The target is a STAS/SEC14 domain-containing protein from an Anaerolineae bacterium, and the sequence used may represent one domain of it. Its binding site is a largely helical surface of aromatic and aliphatic side chains, bordered by loops and charged residues.

Target sequence: MFETLPESTENCIGFKVSGKVTAQDYEDLVPKLDEAIARYGKINLLVVFGDFEGWDGLDAAKADFAFGTHGYRQVEKAAFVGDKKWQEWMVKIMAPFTRHTEERFFGPDEMEAAWQWVLGQ

Starting minibinder, 78 residues long: HTMAESLRESLRILREFVEEAKSLSDDEDFGKTMEELAGRIDALLAAVADAEEASDEAMEEFFKIFEDIFRAVSKEAQ

The two are predicted to dock like this:
């Protein structure tokens, strides 16, 4: 499940990831990001790992990869906020496929720094 | 960078993660799962070692390994 964060701006979109993520979750998210990209050209992302339990099947993992490789070309910065080391490894493992995007991992007590970084402040 | 180069780089990083995950858990079933997945990573790396392009089949196996590892790891971390 993706939940848009209230701190999101028009071109700096935050969302919380919780439970098992489905292919439908990506299908629901992609149009929102595409609309922002169409309007602003480039966007930044902030991703909060909540009670994230992974992907619900192979189709969801493929959807995540398609999202990262096609949608991420117009993402300049992506901040990932989480408290688990395996979440940081997950970001690191996917980074070779998302070379167009500057990516940083932030601890759970670094939320303000993460927002400042993606907002360019 | 090509997709094949990205796949090889990602698989090497994933291989490192599996070894770290094995070393941090004393759960026998988890360790056995990580060993099996390490074997699948090694087999896929060997299969794509000289590839100029990442085949659909190679990417499919990568997705399966990736999903299986992080499902197991997220379950163990709870």
């Amino acid at each position: 499940m993706f939940e848009t964060l209230p701190e999101s701006t028009e071109n700096c979109i935050g969302f919380k990831v919780s439970g098992k993520v489905t292919a439908q979750d990506y299908e629901d998210l992609v149009p929102k990001l595409d609309e922002a990209i169409a309007r602003y050209g480039k966007i930044n992302l902030l991703v909060v790992f909540g009670d994230f339990e992974g992907w619900d099947g192979l189709d969801a993992a493929k959807a995540d990869f398609a999202f990262g490789t096609h949608g991420y070309r117009q993402v300049e910065k992506a901040a990932f906020v989480g408290d688990k080391k395996w979440q940081e490894w997950m970001v690191k493992i996917m980074a070779p496929f998302t070379r167009h995007t500057e990516e940083r991992f932030f601890g759970p007590d670094e939320m303000e720094a993460a927002w400042q970084w993606v907002l360019g402040q | 960078h090509t997709m094949a180069e990205s796949l090889r780089e990602s698989l090497r990083i994933l291989r490192e993660f599996v070894e770290e995950a094995k070393s941090l858990s004393d759960d026998e079933d988890f360790g056995k799962t990580m060993e099996e997945l390490a074997g699948r990573i090694d087999a896929l790396l060997a299969a794509v070692a000289d590839a100029e392009e990442a085949s659909d089949e190679a990417m499919e196996e990568f997705f399966k390994i990736f999903e299986d590892i992080f499902r197991a790891v997220s379950k163990e971390a709870q």

Binder helix 1 lay along target W89, I93, P96 and F97, with its amino end near target R99. Binder helix 3 ran from target F65 and K62, past W55 and M90, to W86. All structures and binding effects described here were computed, and experiments might show otherwise.

Each round made substitutions in the binder's best version so far, called the template.

## Round 1: S6→D/F70→Q

The substitutions S6→D/F70→Q greatly increased predicted affinity and were carried forward. In helix 1, S6 had hydrogen-bonded to the backbone of target P96. Aspartate exchanged that bond for a salt bridge with target R99 while staying against P96 and F97. In helix 3, F70 had rested on target W86, M90 and I93, whereas glutamine met the target loop at G54. Charge pairing and a polar group beside the loop may both have contributed, but their effects were not separated.

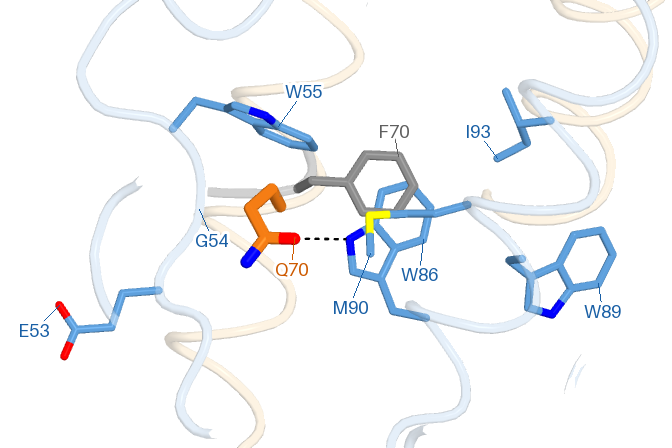
F70→Q near target G54, W86, M90 and I93, with the old side chain gray, the new one orange and target residues blue. In every panel, a dashed line is a polar contact in that particular model; the text follows the consensus of the predictions, so the two can differ.

## Round 2: I13→M

Predicted affinity decreased with I13→M in helix 1, so isoleucine stayed. Both side chains touched target K92, I93 and P96, but methionine lost contact with W89. The branched, less flexible isoleucine probably fitted this space more closely.

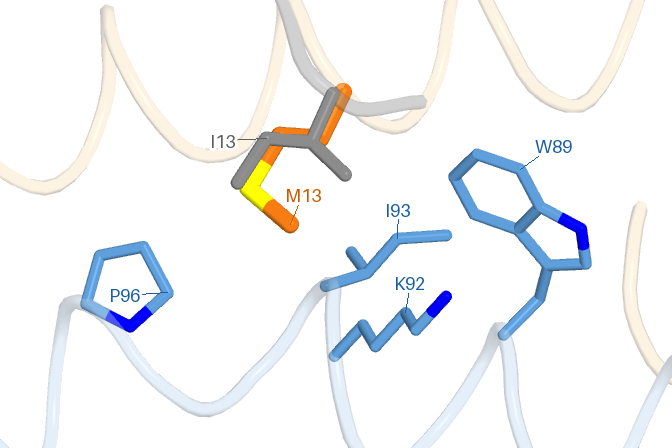
I13→M beside target W89, K92, I93 and P96.

## Round 3: M3→E/M59→F

The pair M3→E/M59→F left predicted affinity about the same and was not adopted. Both methionines had covered target F65 and F97. Phenylalanine in helix 3 preserved those contacts, while glutamate in helix 1 only grazed F97, and binder Q70 gained contact with target W86. Either the changes offset each other or neither mattered much.

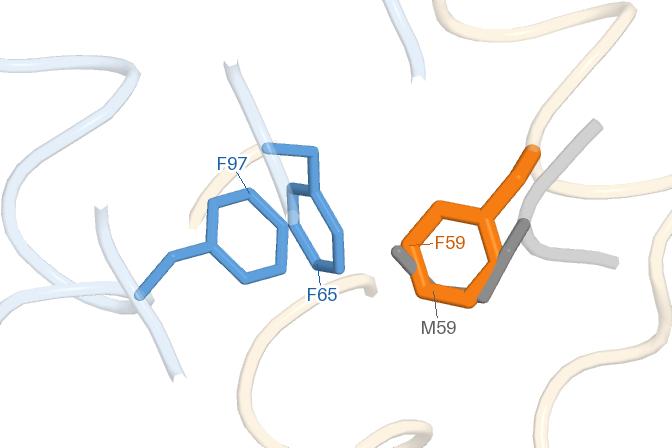
M59→F beside target F65 and F97.

## Round 4: V73→M

V73→M, late in helix 3, was expected neither to help nor to hurt, and the template kept valine. Either residue leaned on target W86, and the longer side chain found no additional partner.

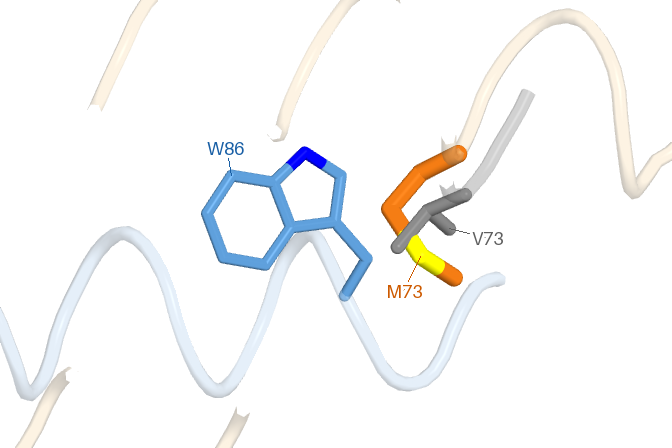
V73→M next to target W86.

## Round 5: D6→R

The charge reversal D6→R was expected to hurt binding and was dropped. Arginine still lay against target P96 and F97, but the salt bridge to R99 disappeared, as did the contact of binder M3 with target F65. A new hydrogen bond from binder H1 to target R99 apparently did not make up for replacing an attractive charge pair with two positive groups.

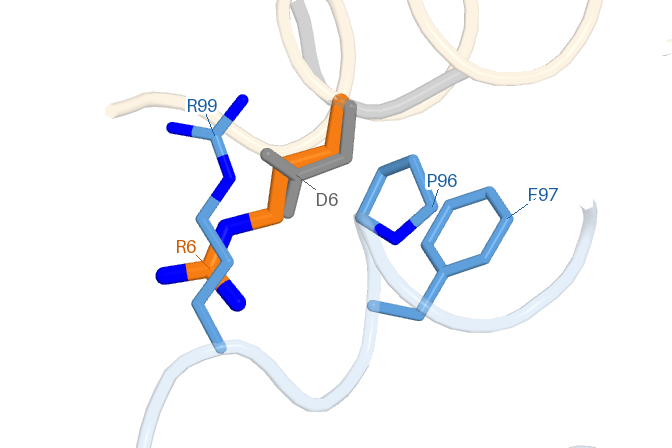
D6→R with target P96, F97 and R99.

## Round 6: L7→E

With L7→E in helix 1, predicted affinity decreased, and leucine was retained. Glutamate still reached target F97, although binder F62 lost contact with target M94. A carboxylate is costly to remove from water, which probably made it a poorer neighbor than leucine for an aromatic ring.

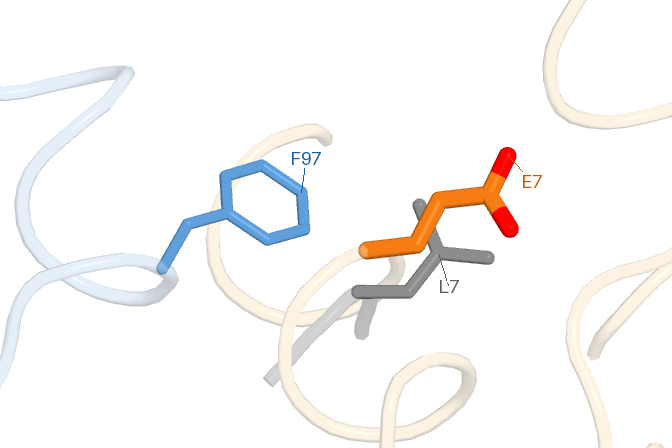
L7→E next to target F97.

## Round 7: D6→L/F63→Y

Combining D6→L/F63→Y decreased predicted affinity sharply, leaving the template unchanged. Leucine touched target F97 and R99 but could not form a salt bridge and no longer met P96. Tyrosine in helix 3 kept the contacts with target K62 and F65. Elsewhere, binder L7 and M59 lost target F97, and binder F62 lost target M94. The hydrophobic interface seemed to loosen, though neither substitution could be blamed alone.

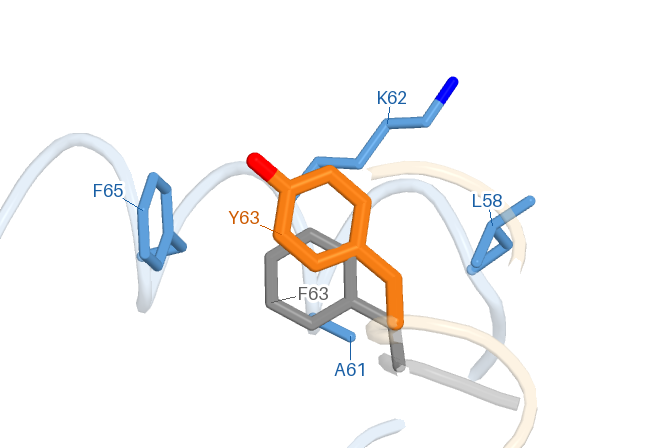
F63→Y among target L58, A61, K62 and F65.

## Round 8: D6→S/E60→D

D6→S/E60→D was expected to hurt binding greatly and was set aside. Serine recovered its hydrogen bond to the backbone of target P96 at the expense of the R99 salt bridge. In helix 3, the shorter acid at position 60 still paired with target K62. The lost charge at position 6 was therefore the likelier cause, although a cost from E60→D could not be excluded.

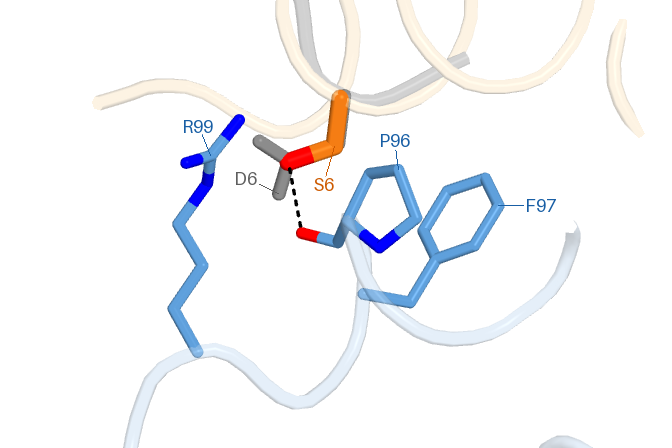
D6→S with target P96, F97 and R99.

## Round 9: E9→Y/Q70→Y

A large decrease in predicted affinity followed E9→Y/Q70→Y, and neither was kept. In the template, E9 of helix 1 touched target P96 and formed a salt bridge with R99, while binder Q70 sat against target G54. The variant could not be placed reliably on the target, so its contacts offered no explanation. Lost charge pairing and crowding by a bulky ring were both possible.

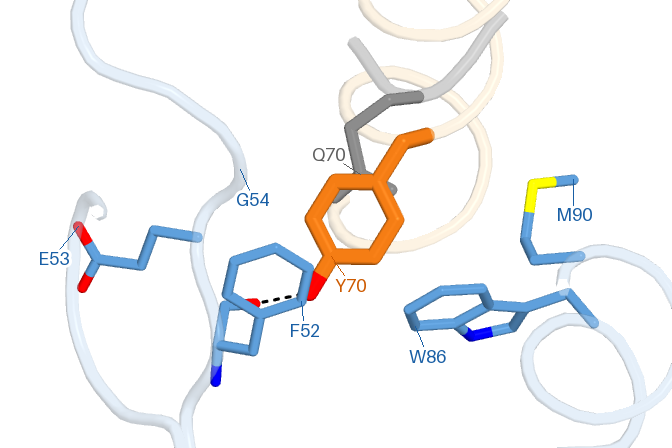
Q70→Y near target E53, G54, W86 and M90.

## Round 10: A77→F

A77→F, in the binder's tail beyond helix 3, increased predicted affinity and entered the template. Alanine had made no consistent contact, and phenylalanine only brushed target K84 and W86. The ring may have shielded a little surface at the edge of the site, but such light contact did not fully explain the gain.

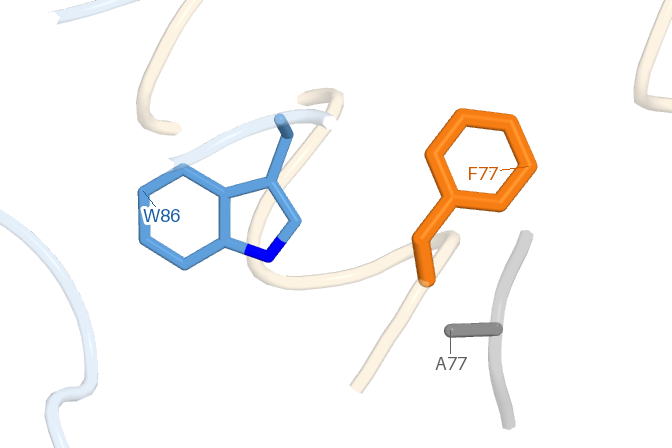
A77→F near target W86.

## Round 11: E67→R

Predicted affinity was essentially unchanged by E67→R in helix 3, so the template stood. Glutamate had rested on target G57, whereas arginine skimmed G57 and L58. Binder Q70 gained a hydrogen bond to the backbone of target E53 and a contact with M90, without net benefit. The sign of the charge at position 67 seemed to matter little.

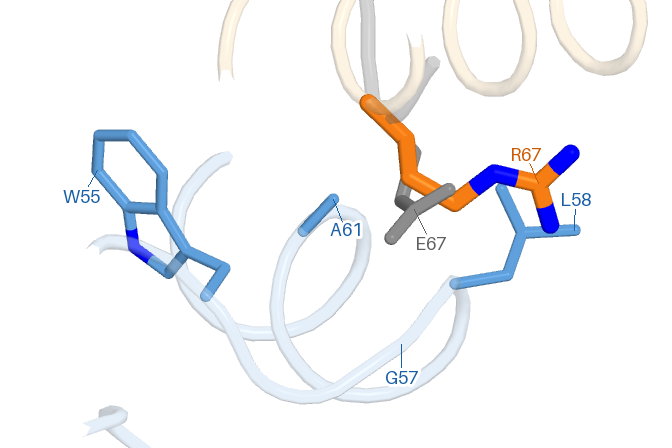
E67→R beside target W55, G57, L58 and A61.

## Round 12: D6→R/S10→A

The helix 1 pair D6→R/S10→A was expected to have little effect and was not carried forward. Arginine again gave up the salt bridge to target R99, which again hydrogen-bonded to binder H1. Alanine lost serine's hydrogen bond to the backbone of target I93 but touched P96 as well as F97. Since D6→R alone had been unfavorable, alanine may have compensated through nonpolar contact. It was never tried alone, however, and the template had since acquired F77.

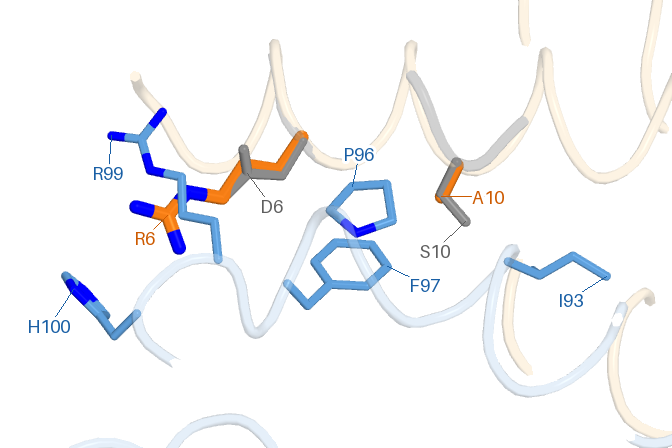
D6→R/S10→A with target I93, P96, F97 and R99.

## Round 13: E67→L

E67→L was expected to help binding and became part of the template. Where glutamate had met only target G57, leucine also reached L58 and A61. Binder E60 and F63 gained contact with target L58 too, and binder Q70 hydrogen-bonded to the backbone of target E53. Together with the neutral result for arginine, this suggested that the patch preferred a nonpolar side chain to either charge.

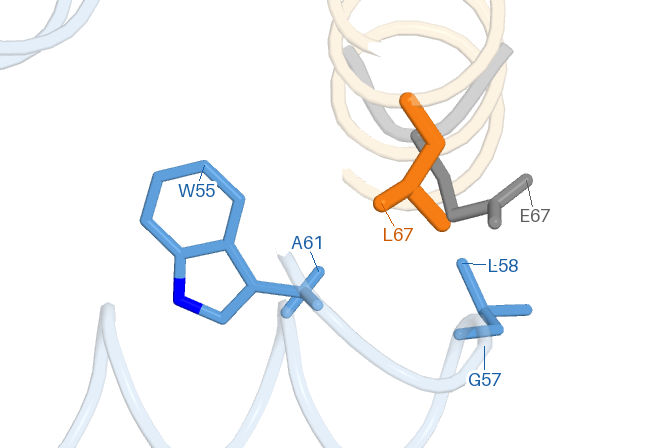
E67→L beside target W55, G57, L58 and A61.

## Round 14: D6→W

Predicted affinity decreased steeply with D6→W, and aspartate remained. Tryptophan contacted target P96, F97 and R99, so it had the same neighbors but no salt bridge. A large ring was apparently no replacement for a small acid here.

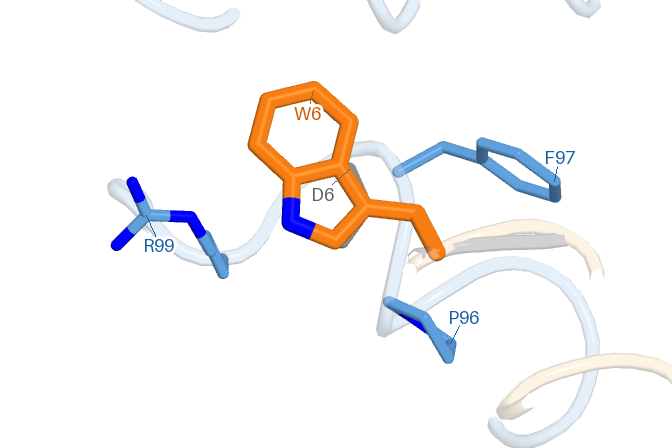
D6→W with target P96, F97 and R99.

## Round 15: K64→S/F66→M

In helix 3, K64→S/F66→M decreased predicted affinity and was discarded. Serine kept little of lysine's contact with target L58, which also lost contact with binder E60. F66 had spanned target W55, M90, I93 and M94, but methionine reached only I93 and M94. Thinner packing at either position could have accounted for the result.

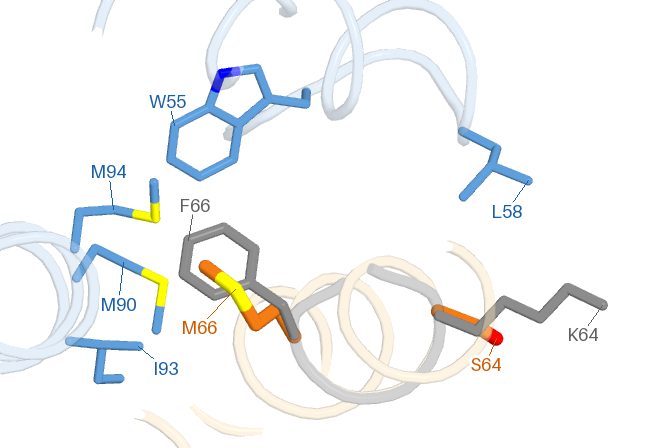
K64→S/F66→M among target W55, L58, M90, I93 and M94.

## Round 16: E20→Y

E20→Y in helix 1 made no appreciable difference to predicted affinity, and glutamate stayed. Both residues lay against target W89, which binder E16 also touched in the variant. An aromatic partner seemed to offer no advantage at this position.

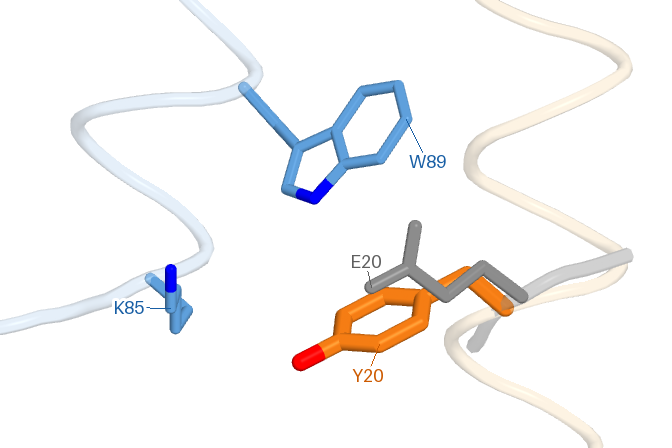
E20→Y near target K85 and W89.

## Round 17: F66→P

The substitution F66→P was expected to hurt binding severely and was rejected. Proline kept contact with target M90 and I93 but lost W55 and M94. Binder F62 also parted from target I93 and M94, and binder Q70 from target W55. New interactions of binder E20 with target W89, and of binder L67 with target W55, did not compensate. Proline lacks a backbone amide hydrogen, so it probably disturbed helix 3 as well as removing a well-packed ring.

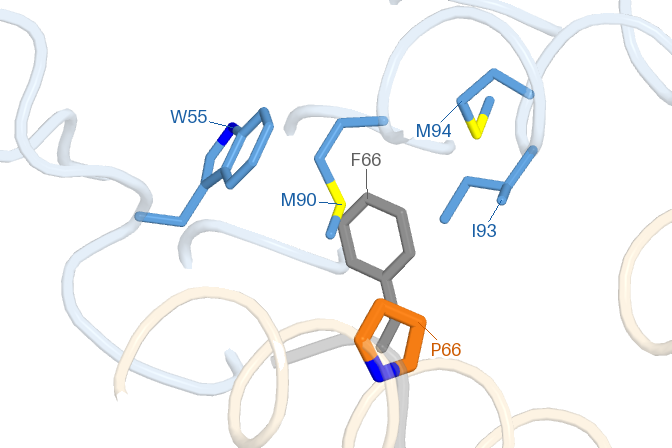
F66→P among target W55, M90, I93 and M94.

## What the target favored

The best design was the template from round 13. It carried S6→D/E67→L/F70→Q/A77→F, had a confidently modelled interface and was predicted to bind far better than the start.

Final sequence: HTMAEDLRESLRILREFVEEAKSLSDDEDFGKTMEELAGRIDALLAAVADAEEASDEAMEEFFKIFLDIQRAVSKEFQ

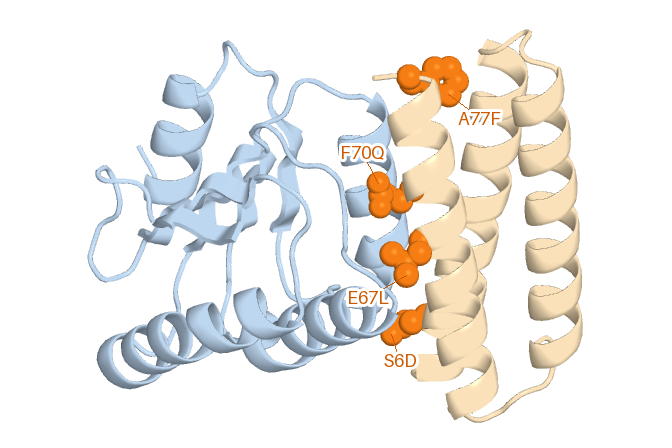
The final complex, with the target pale blue, the binder pale orange and side chains that differ from the start shown as orange spheres.

The predictions favored a hydrophobic center with specific polar partners at its edges. In the center, they preferred binder L7 against target F97, branched I13 between target W89 and P96, and aromatic F66 across target W55, M90, I93 and M94. Leucine at binder position 67 extended this surface to target L58 and A61. Binder F17, F62 and F63 also lined the interface, although none was varied alone.

At the edges, the predictions favored aspartate at binder position 6, paired with target R99, and phenylalanine at position 77, for less certain reasons. Binder Q70 appeared to suit the target's E53–W55 loop, but its contribution was never isolated. Larger side chains at binder positions 20 and 73 brought no predicted gain. The changes to avoid, as modelled, were removing the acid at position 6, adding one at position 7, exchanging isoleucine for methionine at position 13 and putting proline in place of the ring at position 66.